Designing a minibinder against an archaeal OB domain-containing protein

The target is an OB domain-containing protein from Candidatus Woesearchaeota archaeon.

Target sequence: MQKRTLIKDTKNSKEVALFGWVHELRDLANIKFIILRDFSGVIQCAIKKDSKAWDNFSTLTLESVIEIKGKVKDANVKSEEVTIKNFEIEVQEINLINKAENLPIQVVLKDKSIHQKLQPSV

Starting binder sequence: MSKYSPEDLLLLFLTAFQRYIPKVTEEQVEFIKKLAKEVKKKYPDSDDAKEGYEAFKKLLKKWEKANQ

Every structure and outcome described here is a computed prediction, with no binding measurement behind it.

Problem: Pro6, in the binder's first helix, makes no lasting contact with the target. What does P6L do to the starting design?

Solution: The mutation is predicted to be deleterious. The binder can no longer be placed reliably on the target, a result the contacts do not explain.

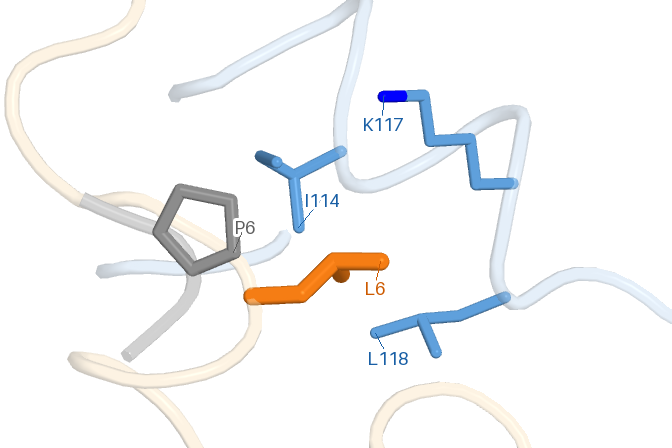
P6L is shown with the old side chain in gray, the new one in orange, and target residues Ile114, Lys117 and Leu118 in blue. The close-ups each come from a single predicted structure, whose polar contacts are dashed; the discussion ignores those that don't recur across predictions.

Problem: Thr15, in the same helix, rests against the target's Trp21, Arg37, Asp38 and Phe39 and hydrogen bonds to the Phe39 backbone. How does T15I fare?

Solution: It is predicted to be deleterious, leaving the binding arrangement uncertain. Isoleucine is larger than threonine and lacks its hydroxyl, so it may crowd the site while giving up the hydrogen bond.

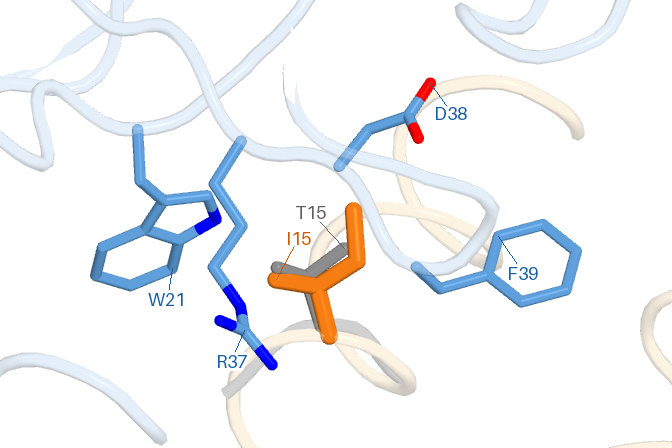
T15I is shown with target residues Trp21, Arg37, Asp38 and Phe39.

Problem: Leu12, also in the first helix, touches the target's Phe19, Gly20 and Val65 and has a backbone hydrogen bond with its Trp21. What follows from L12I?

Solution: The swap is predicted to be deleterious, and no dependable complex emerges. Isoleucine is similarly hydrophobic but branches closer to the backbone, a shape that may fit less well as this particular design sits on the target.

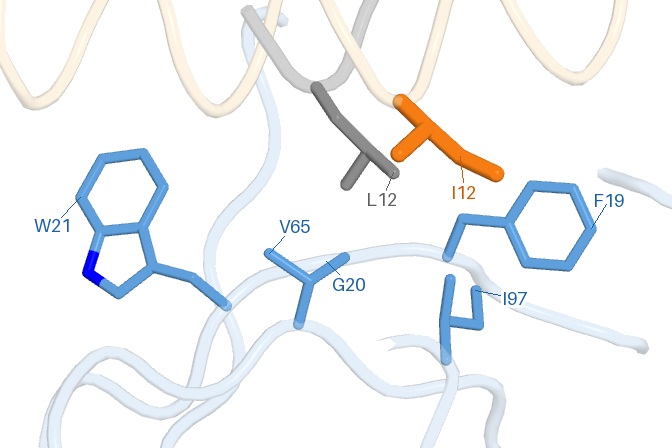
L12I is shown with target residues Phe19, Gly20, Trp21, Val65 and Ile97.

Problem: The binder's Leu12 and Thr15 lie a helical turn apart, and both meet the target's Trp21. What happens with L12I/T15I?

Solution: Together they are predicted to be deleterious, and the binder's position remains unclear. Neither mutation appears to compensate for the other.

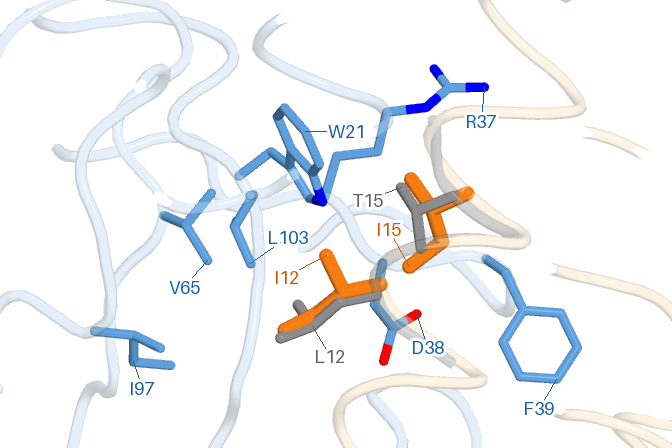
L12I/T15I is shown with target residues including Trp21, Phe39, Val65 and Ile97.

Problem: In the first helix, Glu7 forms a salt bridge with the target's Arg4, while Arg19 forms one with the target's Glu63 and lies near its Arg37. What comes of reversing both charges with E7K/R19E?

Solution: A strongly deleterious effect is predicted, with no trustworthy placement. Each mutation would turn a salt bridge into a repulsion, though their shares in the result cannot be separated.

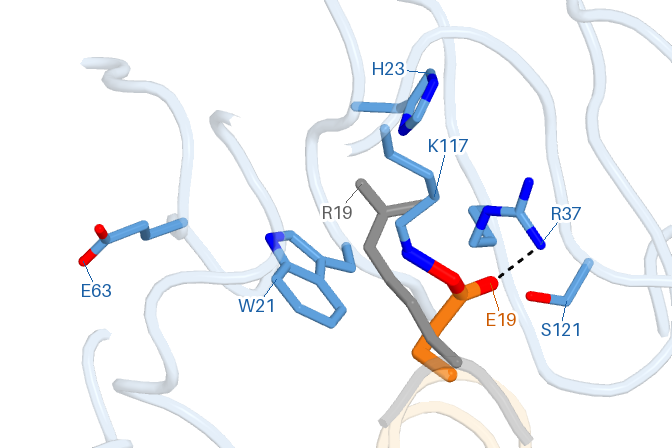
R19E is shown with target residues including His23, Arg37 and Glu63.

Problem: Glu27, in the binder's second helix, has no consistent partner on the target. What does shortening it with E27D do?

Solution: This small change is predicted to be strongly deleterious, and the complex becomes uncertain. The contacts offer no explanation.

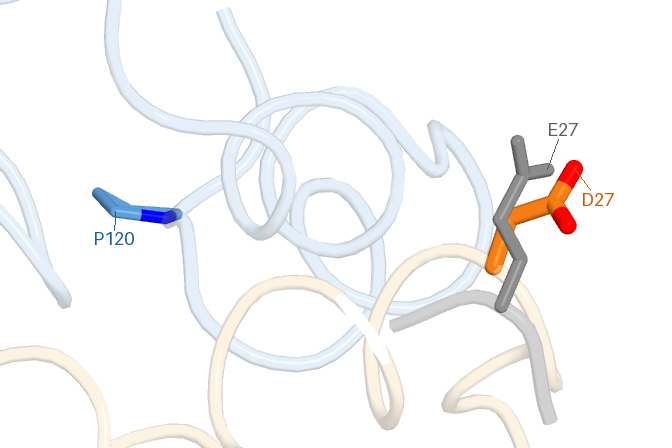
E27D is shown with target residue Pro120.

Problem: The binder's Leu12 lies against the target's Phe19, Gly20 and Val65, and Gln28, in the second helix, against the target's Val108. How does L12M/Q28N compare?

Solution: The pair is predicted to be strongly deleterious, with no clear binding arrangement. Flexible methionine may fill the hydrophobic patch less well, or the shorter asparagine may fall short of Val108. The starting design remains the best design so far.

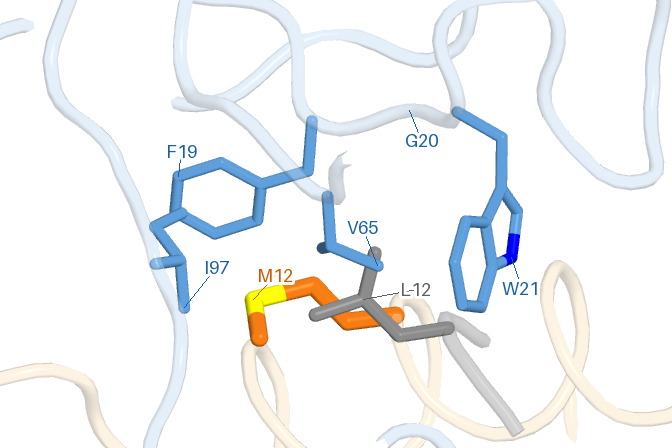
L12M is shown with target residues Phe19, Gly20, Trp21, Val65 and Ile97.

Problem: The binder's Arg19 is attracted by the target's Glu63 but sits near its positive Arg37. Gly52, in the third helix, only grazes the target's Phe39. What does R19I/G52M bring?

Solution: The combination is predicted to be beneficial and becomes the best design so far. The binder shifts, setting Ile19 against the target's Arg37 and Leu118, and Met52 against its Phe39. The binder's Leu11 gains contact with the target's Leu6 and Phe19, and the binder's Gln18 hydrogen bonds to Arg37. Better coverage of the Phe39 ring is a plausible reason, but this design alone cannot say which mutation helps.

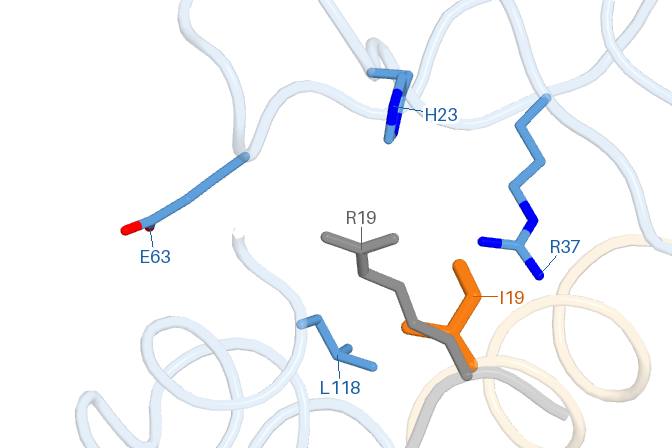
R19I is shown with target residues His23, Arg37, Glu63 and Leu118.

Problem: With R19I/G52M carried forward, the binder's Glu7 still pairs with the target's Arg4. What is the effect of E7Y?

Solution: Tyrosine here is predicted to be strongly deleterious, and the binder finds no well-defined position. Losing the salt bridge is the likely cause, which would also fit the design containing E7K.

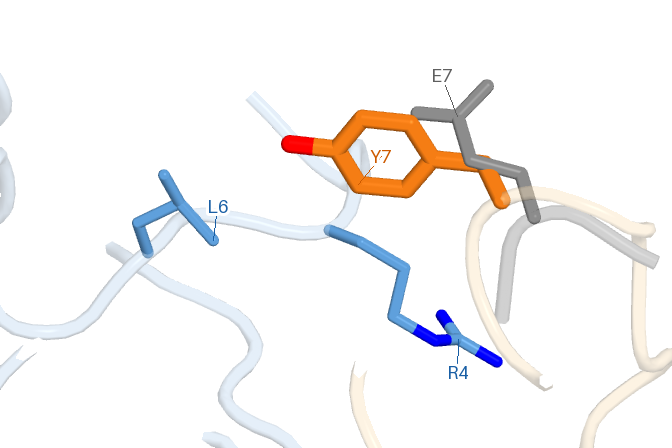
E7Y is shown with target residues Arg4 and Leu6.

Problem: Glu51, in the third helix, makes a salt bridge with the target's Lys8 but is also near its negative Asp9. How does E51M turn out?

Solution: It is predicted to be strongly deleterious, leaving the new contacts unresolved. The attraction to Lys8 probably matters more than any relief from repulsion by Asp9.

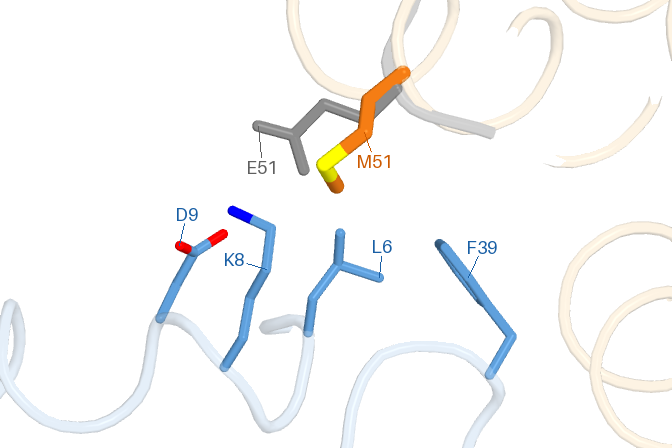
E51M is shown with target residues Leu6, Lys8, Asp9 and Phe39.

Problem: Tyr20, in the first helix, initially hydrogen bonds to the target's Glu63, but in the best design so far it leans on the target's Val108, Ile114 and Leu118. What about Y20R?

Solution: The prediction is strongly deleterious, without a reliable complex. A charged, flexible arginine is presumably a poor substitute for an aromatic ring among these hydrophobic neighbors.

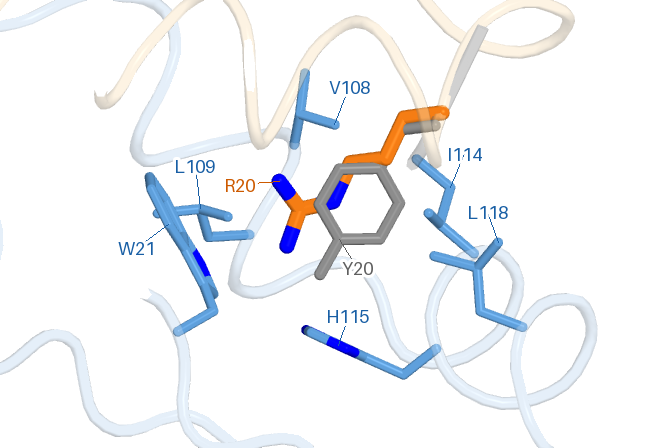
Y20R is shown with target residues including Val108, Ile114 and Leu118.

Problem: The binder's Met52 lies against the target's Phe39. Where does M52E lead?

Solution: Glutamate is predicted to be strongly deleterious, and the binder's placement is in doubt. A carboxylate is costly to strip of water, so it probably cannot cover the ring as methionine does.

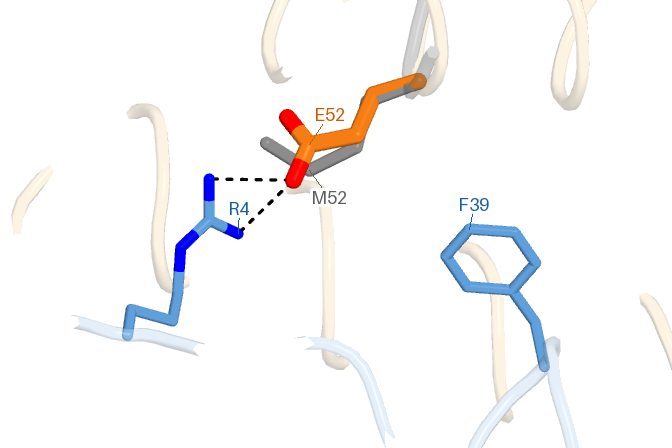
M52E is shown with target residues Arg4 and Phe39.

Problem: The binder's Ile19 touches the target's Arg37 and Leu118. What happens when I19R restores the original residue?

Solution: The reversal is predicted to be beneficial and is kept. The binder shifts again, and Arg19 lies against Arg37 despite their like charges, without regaining its salt bridge to the target's Glu63. The binder's Phe31 now meets the target's Val108, while the binder's Gln18 loses its hydrogen bond to Arg37. These contacts do not clearly explain the gain. However, the best design so far now differs from the start only by G52M, which isolates that mutation as favorable.

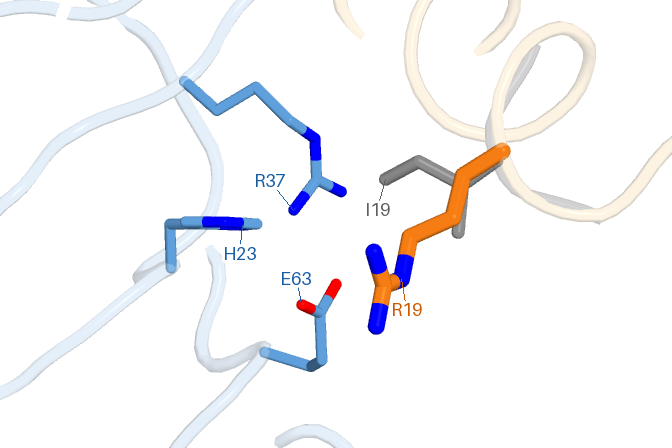
I19R is shown with target residues His23, Arg37 and Glu63.

Problem: The binder's Leu12 now contacts the target's Phe19 and Val65 and keeps its backbone hydrogen bond with Trp21. Ile32, in the second helix, has no regular target contact. What does L12E/I32M do?

Solution: These mutations are predicted to be strongly deleterious, yielding no convincing complex. Placing a charge on a hydrophobic patch is the likelier cause, although I32M may contribute.

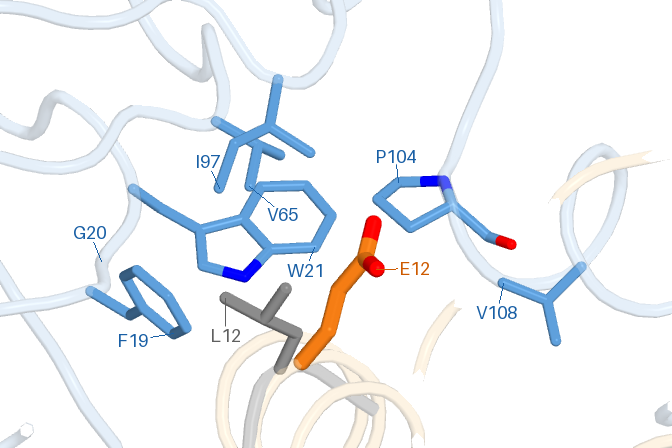
L12E is shown with target residues including Phe19, Trp21, Val65 and Ile97.

Problem: Phe13, in the first helix, rests on the target's Ile105 and Val108. The binder's Glu51 lies along the target's Lys8 and pairs with its charge, near Asp9. How does F13G/E51W fare?

Solution: A strongly deleterious result is predicted, and the interface is poorly defined. Glycine removes a hydrophobic side chain and tends to loosen helices, while tryptophan replaces a salt bridge with bulk. Either could be responsible.

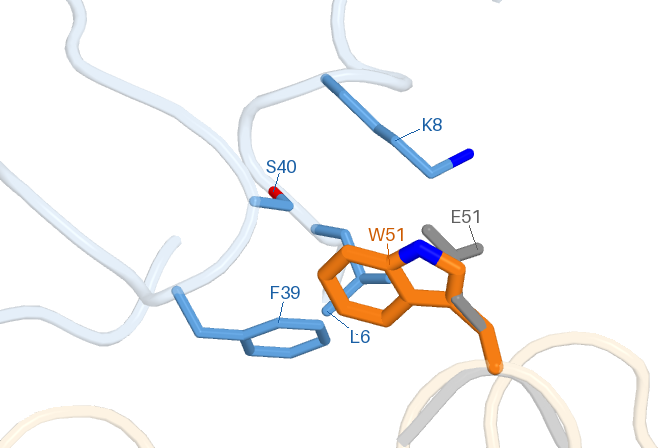
E51W is shown with target residues Leu6, Lys8, Phe39 and Ser40.

Problem: The binder's Leu12 still sits on the target's Phe19 and Val65. What does L12I do in the design carrying G52M?

Solution: Here it is predicted to be beneficial, giving a new best design so far. The binder moves, and Ile12 keeps the backbone hydrogen bond while nestling against the target's Trp21, Val65 and Ile97. The binder's Leu11 gains contact with the target's Asp38, while its Thr15 and Phe31 lose the target's Arg37 and Val108, respectively. Only Met52 distinguishes this from the earlier L12I design, so it may seat the binder in a way that suits isoleucine's branching.

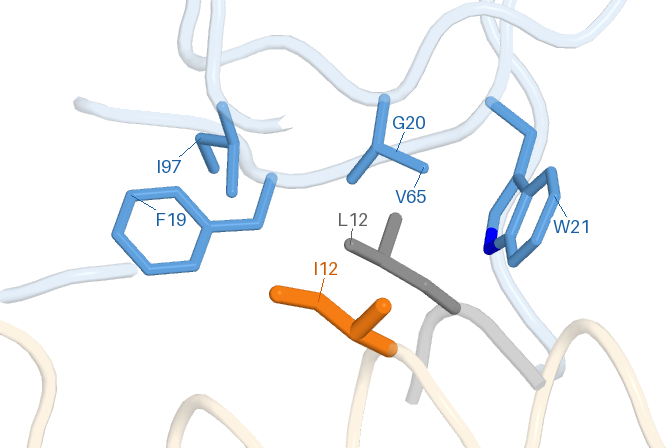
L12I is shown among target residues Phe19, Gly20, Trp21, Val65 and Ile97.

Problem: With L12I/G52M in place, the binder's Pro6 still has no stable target contact. What does P6L do in this setting?

Solution: Once more it is predicted to be deleterious. Leu6 finds no steady partner, and the binder shifts so that its Asp48 gains packing against the target's Arg4 while its Glu51 loses packing against the target's Lys8. Proline may help shape the start of the first helix, an indirect role that would fit both P6L designs.

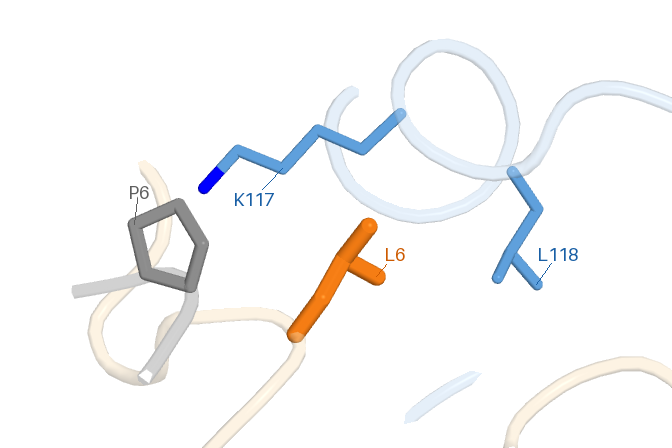
P6L is shown with target residues Lys117 and Leu118.

The best design overall carries L12I/G52M and is predicted to be far better than the start, with a confidently modelled interface.

Final binder sequence: MSKYSPEDLLLIFLTAFQRYIPKVTEEQVEFIKKLAKEVKKKYPDSDDAKEMYEAFKKLLKKWEKANQ

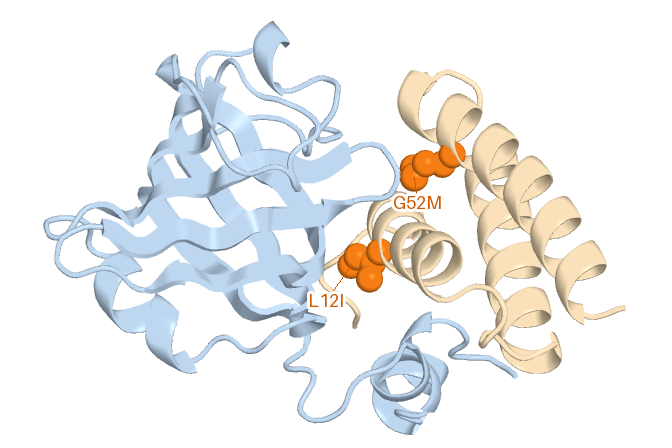
The final complex is shown with the target in pale blue, the binder in pale orange, and the changed side chains, Ile12 and Met52, as orange spheres.

The predictions favor a binder that covers two hydrophobic areas of this target. One is the strand surface formed by the target's Phe19, Trp21, Val65 and Ile97, met by the binder's Tyr4, Ile12 and Ala16. Position 12 suits a branched hydrophobic residue, with isoleucine preferred to leucine only when Met52 is present. The other is the target's loop residue Phe39, surrounded by the binder's Leu11, Leu14, Thr15, Gln18, Glu51, Met52 and Ala55. There, methionine is favored at 52 over glycine or glutamate, and a small hydrogen-bonding threonine at 15 over isoleucine.

Around these areas, the predictions favor acidic binder residues, with Glu7, Asp8 and Asp48 facing the target's Arg4, and Glu51 facing its Lys8. They also favor keeping the binder's Arg19, beside the target's Arg37, and Tyr20, which ends up hydrogen bonded to the target's Glu63. They disfavor removing the charges at binder positions 7 and 51, putting charges onto hydrophobic contacts, and assuming that binder residues such as Pro6 and Glu27 can be changed freely because they lack a partner on the target.